# Antibody variants against a phage tail assembly protein

Target, phage tail assembly protein: MDTVTVKLNYPTAFDGVVRDSLTLRRPKVRDMRAAQKVAAGDEDGQELALFAALAEVAPSDLEGMDLDDYHRLQDAYFRFRTPRKDQPADAQKAGEAPADRASDVAA

Starting antibody Fv, numbered sequentially along each chain: VH: QVQLVQSGAEVKKPGSSVKVSCKASGGDFERLNISWVRQAPGQGLEYLGYIGPMFDDIRYNQKFKGRVTITADKSTSTAYMELSSLRSEDTAVYYCARMSSHKFYRDRKAYWGQGTMVTVSS VL: DVVMTQSPLSLPVTLGQPASISCRSSQSLVRSNGDTELYWFQQRPGQSPRRLIYKVSNRDSGVPDRFSGSGSGTDFTLKISRVEAEDVGVYYCMQLLALPYTFGQGTKLEIK

Predicted complex (target, then binder):
Amino acid sequence: MDTVTVKLNYPTAFDGVVRDSLTLRRPKVRDMRAAQKVAAGDEDGQELALFAALAEVAPSDLEGMDLDDYHRLQDAYFRFRTPRKDQPADAQKAGEAPADRASDVAA
Amino acid sequence: QVQLVQSGAEVKKPGSSVKVSCKASGGDFERLNISWVRQAPGQGLEYLGYIGPMFDDIRYNQKFKGRVTITADKSTSTAYMELSSLRSEDTAVYYCARMSSHKFYRDRKAYWGQGTMVTVSS
Amino acid sequence: DVVMTQSPLSLPVTLGQPASISCRSSQSLVRSNGDTELYWFQQRPGQSPRRLIYKVSNRDSGVPDRFSGSGSGTDFTLKISRVEAEDVGVYYCMQLLALPYTFGQGTKLEIK
């Protein structure tokens, strides 16, 4: 099972339907590359594009979320993305992503 | 609270390379786009490029294309900047930094390393 | 590249008096979502730079309220309402809209 569901404290409309939860699937390599390309140089835009793809919603609908719910979505994503066998017991540590390549894109 | 700690000062000969490290602690390394900036003695700030570990997003100032390589090691929460084919005009303090504000993050602060003096002399 | 031009480059100020630093960009810094990507940094003597203001007018936490930023499009201003001894240093504007990101030349603020 490769999804995480986040309960929204402030229900929000997605494609016109008010929801009190949002479900993300695990990211694939193409999801990461697509988000990078859509919003080159715009970190907020890249994250927004990624989460929209993983939740199968419009990026503009994510902008309608309460900021605290968005932060809870971020936290859930970063913990979910890290395989449980690699997660520290204390959530204070930075989450490690499996991706490890960091070269080859010119500005 | 994030802290960026850089490697120590280096003295290099022209034509060689230098690799400066920047270790992040106290935060989520994947959420830290790390920029590299330099400052020649008595001069202003000059942008070199950045790495965003989350998306493996690496961008360079085209002025340094071919001479600068920016990398990260997520397992050690460390970013690296390597400058090759050094010249005397590359003598500067090199900083790593998180510079931008992100409207979606709880921690919107900017952070700067202490700087690494690189001296290029014959 | 976006050129950032500061004036003045040297700014002697009597303690307790206001100071004003201008920054002009060679192109608009407004993003399509309405954000304006103009930032101000302070570098005290012998120290790393420190961000004061993000996105034109927002003070970072811990930055005294005597610092304020304003402006729009291509013309921006950093103001210090009452200069204190600890404000000595060099102030840089910076744009984060277009790669490569670029700084202004810096404005050296001195007491006198």

All structures were modeled, and all binding outcomes were predicted from them rather than measured.

## 1. Heavy-chain D57→A and R106→P

Together, heavy-chain D57→A and R106→P were predicted to destabilize the starting complex. D57 in CDR-H2 had rested against target Q36 and hydrogen-bonded to target Q46, while R106 in CDR-H3 had lain against target H71 and formed a salt bridge with target D75. Neither replacement could supply those polar interactions, but the variant could not be placed reliably, and neither swap could be blamed alone.

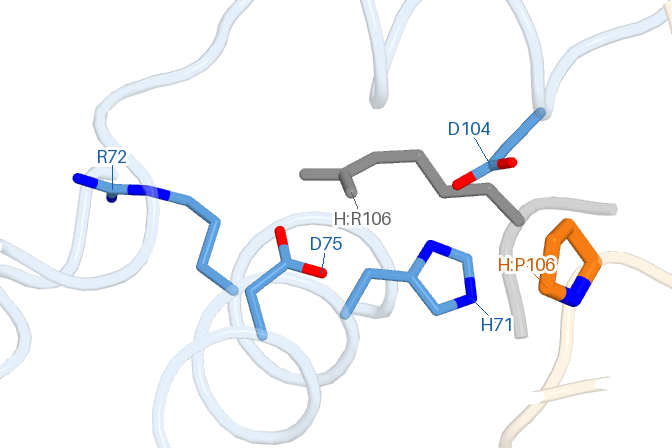
Heavy-chain R106→P near target H71, R72 and D75, with the old side chain gray, the new one orange and target residues blue. Here and below, any dashes link polar atoms that lie close in one sampled model; a bond that most other predictions lack is treated as absent in the text.

## 2. Heavy-chain D56→Y

Heavy-chain D56→Y left predicted stability about the same. The CDR-H2 aspartate had only grazed target Q36, whereas tyrosine leaned on target M32 in a shifted pose. The added hydrophobic contact brought no evident benefit, and the starting design was retained.

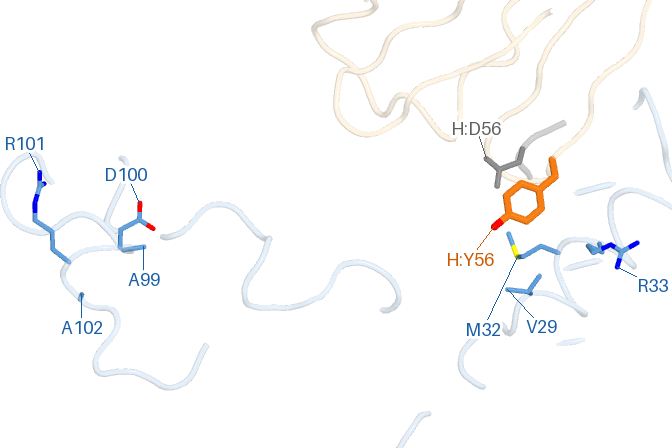
Heavy-chain D56→Y with target V29, M32 and R33.

## 3. Heavy-chain E30→R and R106→M

A less stable complex was predicted for heavy-chain E30→R with R106→M. E30 in CDR-H1 had formed a salt bridge with target R81, and R106 another with target D75. Reversing one charge and removing the other plausibly spoiled the electrostatic match, although no dependable pose was obtained and the swaps were not separated.

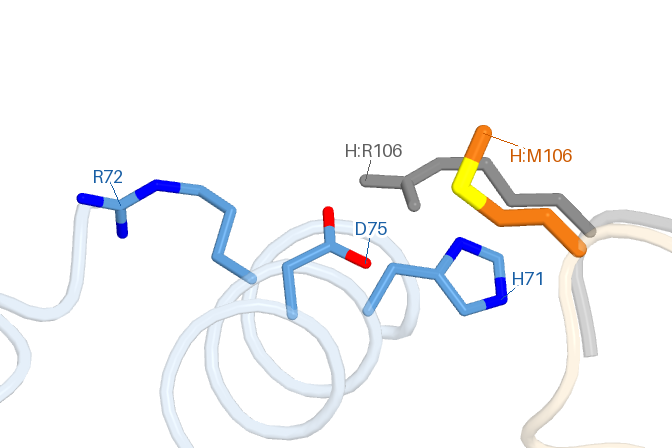
Heavy-chain R106→M, overlaid on the earlier design's pose, with target H71, R72 and D75.

## 4. Heavy-chain N33→H and R106→K

Pairing heavy-chain N33→H with R106→K made little predicted difference, and neither was kept. Histidine preserved the CDR-H1 hydrogen bond to target E43. Lysine still lay against target H71, but the pose moved, and heavy-chain positions 31 and 106 both lost their salt bridges to target D75. Those bridges therefore seemed dispensable in this variant, which retained both positive charges.

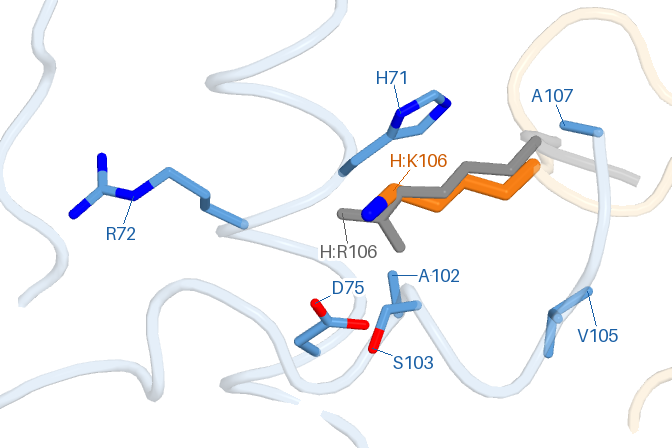
Heavy-chain R106→K beside target H71, R72 and D75.

## 5. Heavy-chain F55→L and H102→S

Heavy-chain F55→L and H102→S were jointly predicted to stabilize the complex, giving the best design so far. In CDR-H2, the smaller leucine kept contact with target M32, Q46 and L50, released target A35 and E47, and hydrogen-bonded through its backbone to target Q36. In CDR-H3, serine bonded to target D44, whereas histidine had engaged target E43.

As the pose adjusted, heavy-chain M54 reached target F51 and R81, and heavy-chain E30 exchanged its salt bridge for packing against target F78. Smaller side chains may have let the loops settle better.

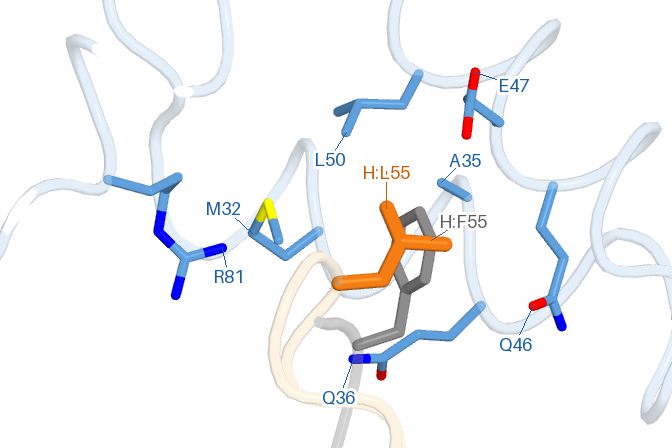
Heavy-chain F55→L among target M32, A35, Q36, Q46, E47 and L50.

## 6. Heavy-chain F104→Y

Relative to the best design so far, heavy-chain F104→Y was predicted to be neutral and was not adopted. Both rings sat against target D44, L48 and Y70, and tyrosine added a hydrogen bond to target E63 as the pose shifted. That bond may only have repaid the cost of stripping water from the hydroxyl.

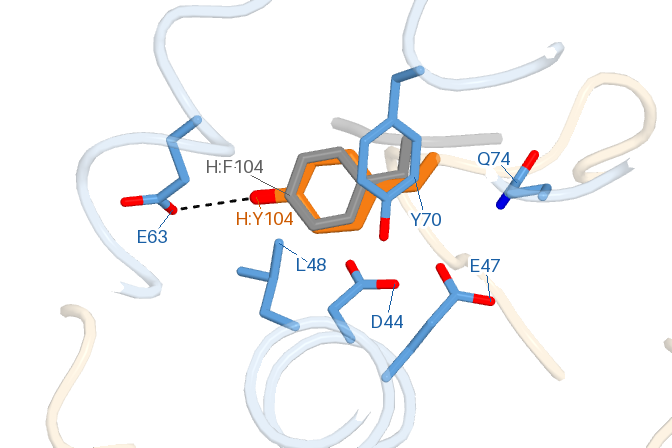
Heavy-chain F104→Y with target D44, L48, E63 and Y70.

## 7. Heavy-chain S102→D

Heavy-chain S102→D was predicted to destabilize the complex severely. Serine had hydrogen-bonded to target D44, next to the likewise acidic target E43. Repulsion of the new carboxylate was a likely cause, though the variant's binding geometry remained uncertain.

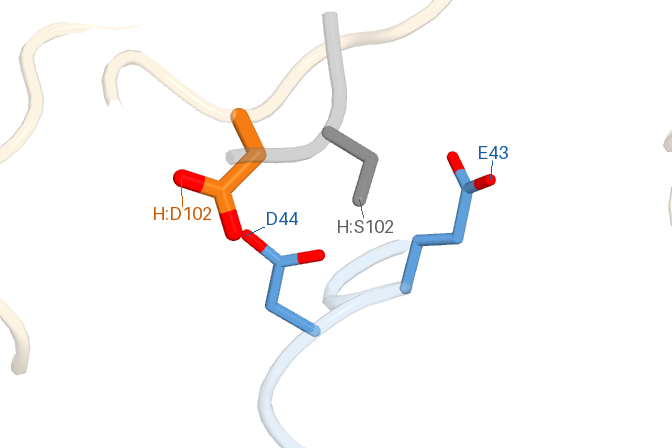
Heavy-chain S102→D, superimposed on the earlier design's pose, with target E43 and D44.

## 8. Heavy-chain R31→Y

Predicted stability hardly changed with heavy-chain R31→Y, so arginine stayed. Its salt bridge from CDR-H1 to target D75 became a hydrogen bond, and the ring settled against target Q74 and F78, while heavy-chain M54 lost contact with target F51. These gains and losses apparently balanced.

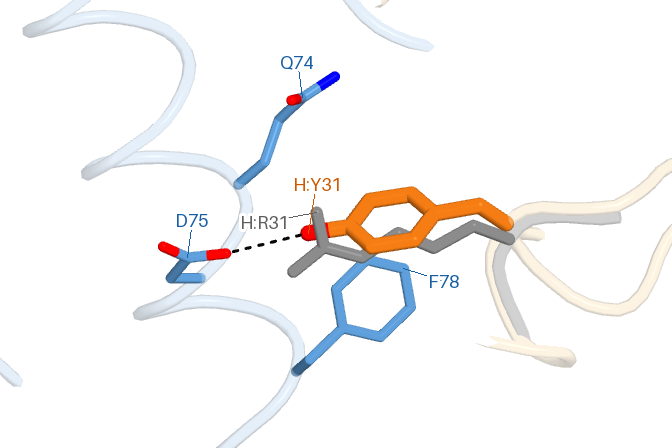
Heavy-chain R31→Y near target Q74, D75 and F78.

## 9. Heavy-chain Y105→S

Heavy-chain Y105→S was predicted to stabilize the complex greatly and was carried forward. The CDR-H3 tyrosine had hydrogen-bonded to target E47 and pressed against target Q74, whereas serine merely brushed target H71 and Q74. The contacts did not explain the gain, although removing a bulky ring may have eased strain in the loop.

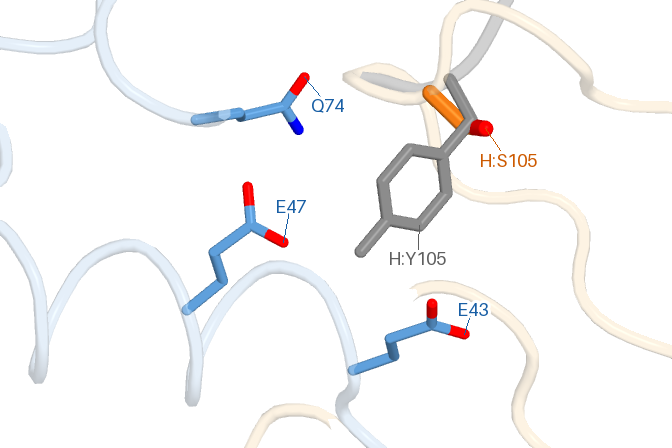
Heavy-chain Y105→S with target E43, E47 and Q74.

## 10. Heavy-chain K103→G and F104→W

Strong destabilization was predicted when heavy-chain K103→G accompanied F104→W. Glycine lost the backbone hydrogen bond to target D44. Tryptophan still met target D44, L48 and Y70, but its backbone bonds to target H71 and Q74 were absent from the altered pose. Added flexibility, the larger ring, or both could have displaced the CDR-H3 backbone.

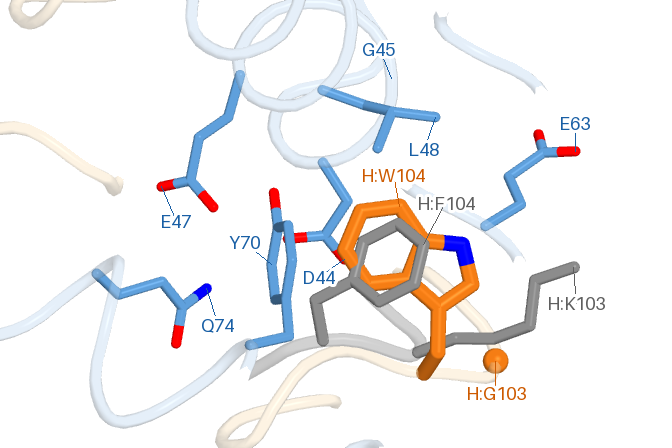
Heavy-chain K103→G and F104→W with target D44, L48, Y70 and Q74.

## 11. Heavy-chain M54→E

The heavy-chain swap M54→E was predicted to destabilize the complex. Methionine in CDR-H2 had nestled against target F51 and Y77, with backbone hydrogen bonds to target Y77 and R81. Glutamate kept only the latter bond and brought a negative charge near target E47. This aromatic patch with an acidic edge appeared to prefer an uncharged, hydrophobic partner.

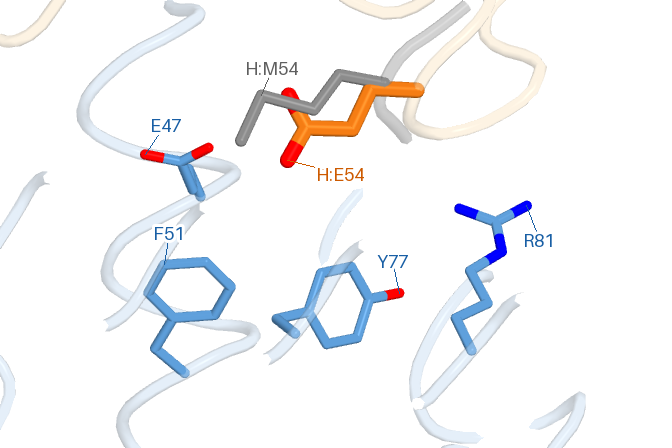
Heavy-chain M54→E among target E47, F51, Y77 and R81.

## 12. Heavy-chain S100→I

With heavy-chain S100→I, the complex was predicted to be about as stable as before, and the swap was dropped. Isoleucine could not reproduce the CDR-H3 serine's hydrogen bond to target E43. However, heavy-chain N33 gained a bond to that glutamate, which may have compensated.

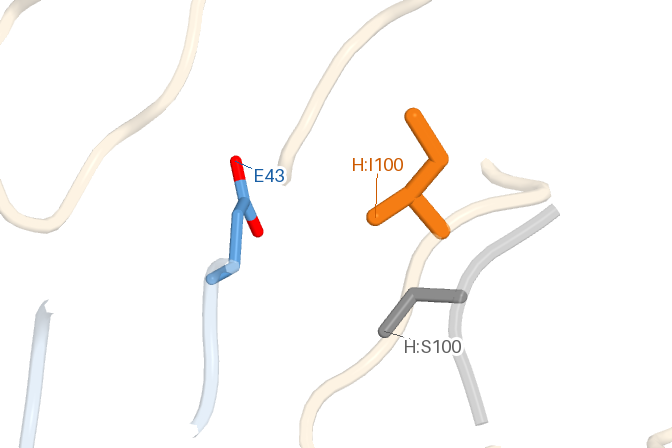
Heavy-chain S100→I beside target E43.

## 13. Heavy-chain L55→F

Heavy-chain L55→F was predicted to destabilize the complex markedly. Phenylalanine added target A35 and E47 to leucine's neighbors, but the pose changed. Heavy-chain M54 lost its contact with target F51 and its backbone bond to target Y77, and heavy-chain D56 lost a salt bridge to target R81, although heavy-chain E30 regained one. This isolated reversal supported leucine's contribution to variant 5 and suggested that the ring pushed adjacent residues out of place.

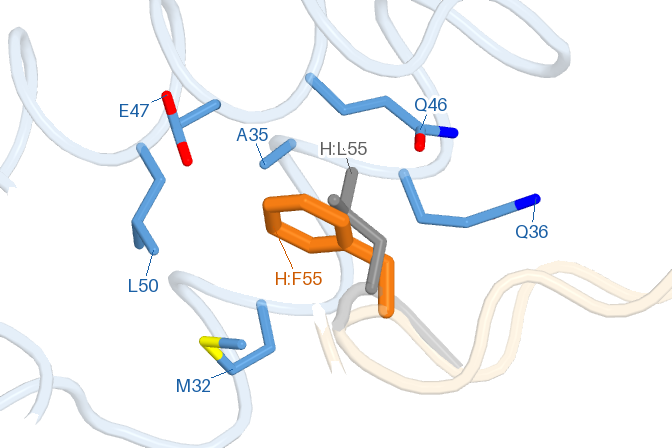
Heavy-chain L55→F, with the old binder laid onto the new pose, among target M32, A35, Q46, E47 and L50.

## 14. Heavy-chain P53→L

A more stable complex was predicted for heavy-chain P53→L, which joined the best design so far. Proline's backbone had hydrogen-bonded to target R81, which leucine scarcely reached, while heavy-chain R31 gained contact with target F78. The local contacts offered no clear explanation, but lifting proline's backbone constraint may have helped CDR-H2.

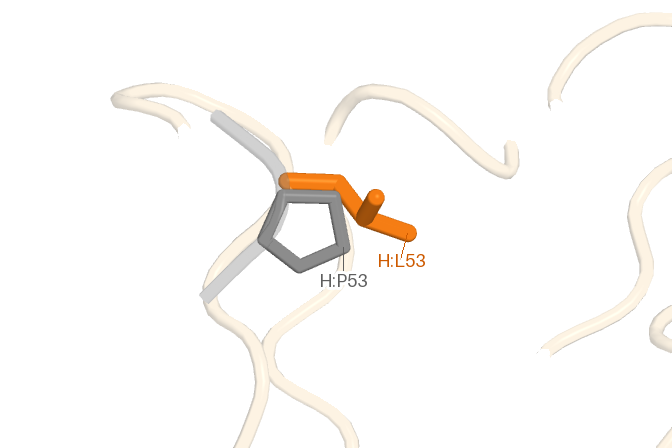
Heavy-chain P53→L, with no target residue near enough to be drawn.

## 15. Heavy-chain E30→W and S105→Y

Combining heavy-chain E30→W and S105→Y was predicted to destabilize the complex. Tryptophan kept glutamate's contact with target F78 and added target Q74, while tyrosine only skimmed target E43. In the shifted pose, heavy-chain F104 lost its backbone bond to target Q74, and heavy-chain R106 switched its salt bridge from target D75 to D68. A penalty for tyrosine would agree with variant 9, but tryptophan's share remained unknown.

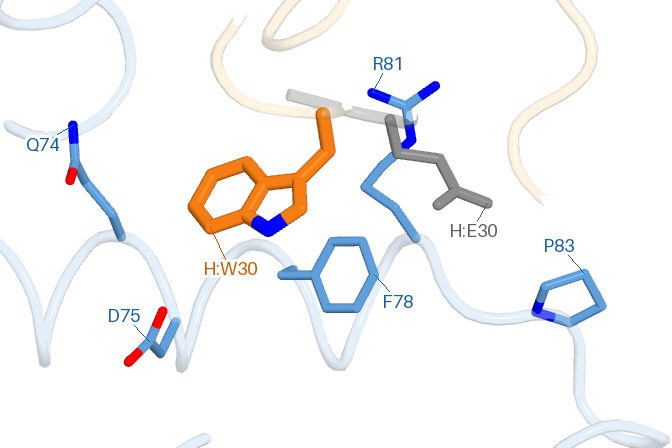
Heavy-chain E30→W near target Q74, F78 and R81.

## The best design and what the predictions favored

Variant 14 was the best overall, carrying heavy-chain P53→L, F55→L, H102→S and Y105→S. Its confidently modeled complex was predicted to be far more stable than the starting one.

Final sequence: VH: QVQLVQSGAEVKKPGSSVKVSCKASGGDFERLNISWVRQAPGQGLEYLGYIGLMLDDIRYNQKFKGRVTITADKSTSTAYMELSSLRSEDTAVYYCARMSSSKFSRDRKAYWGQGTMVTVSS VL: DVVMTQSPLSLPVTLGQPASISCRSSQSLVRSNGDTELYWFQQRPGQSPRRLIYKVSNRDSGVPDRFSGSGSGTDFTLKISRVEAEDVGVYYCMQLLALPYTFGQGTKLEIK

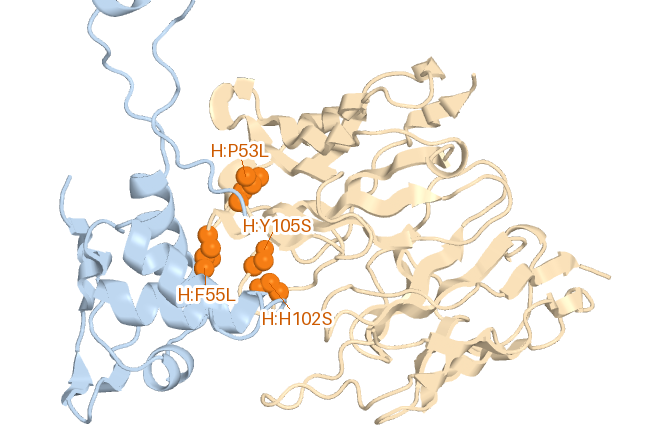
The whole final complex, with the target pale blue, the binder pale orange and side chains differing from the start as orange spheres.

The predictions favored an interface carried mainly by CDR-H2 and CDR-H3 against the target's helices. Hydrophobic contact came from heavy-chain M54 on target F51 and Y77, a moderately sized leucine at heavy-chain position 55 on target L50, and phenylalanine or tyrosine at heavy-chain position 104 on target L48 and Y70. Small, neutral serines suited heavy-chain positions 102 and 105, and leucine was preferred to proline at position 53. Salt bridges joined heavy-chain R31 and R106 to target D75, heavy-chain D56 to target R81, and the unvaried light-chain R31 to target D42.

In the heavy chain, the predictions disfavored acidic residues at 54 and 102, both near target carboxylates, as well as phenylalanine at 55 and tyrosine at 105. Removing the positive charge at 106, or combining glycine at 103 with tryptophan at 104, also fared poorly, though that evidence came only from paired swaps. Overall, fit and compatible charge appeared to matter more than added contact.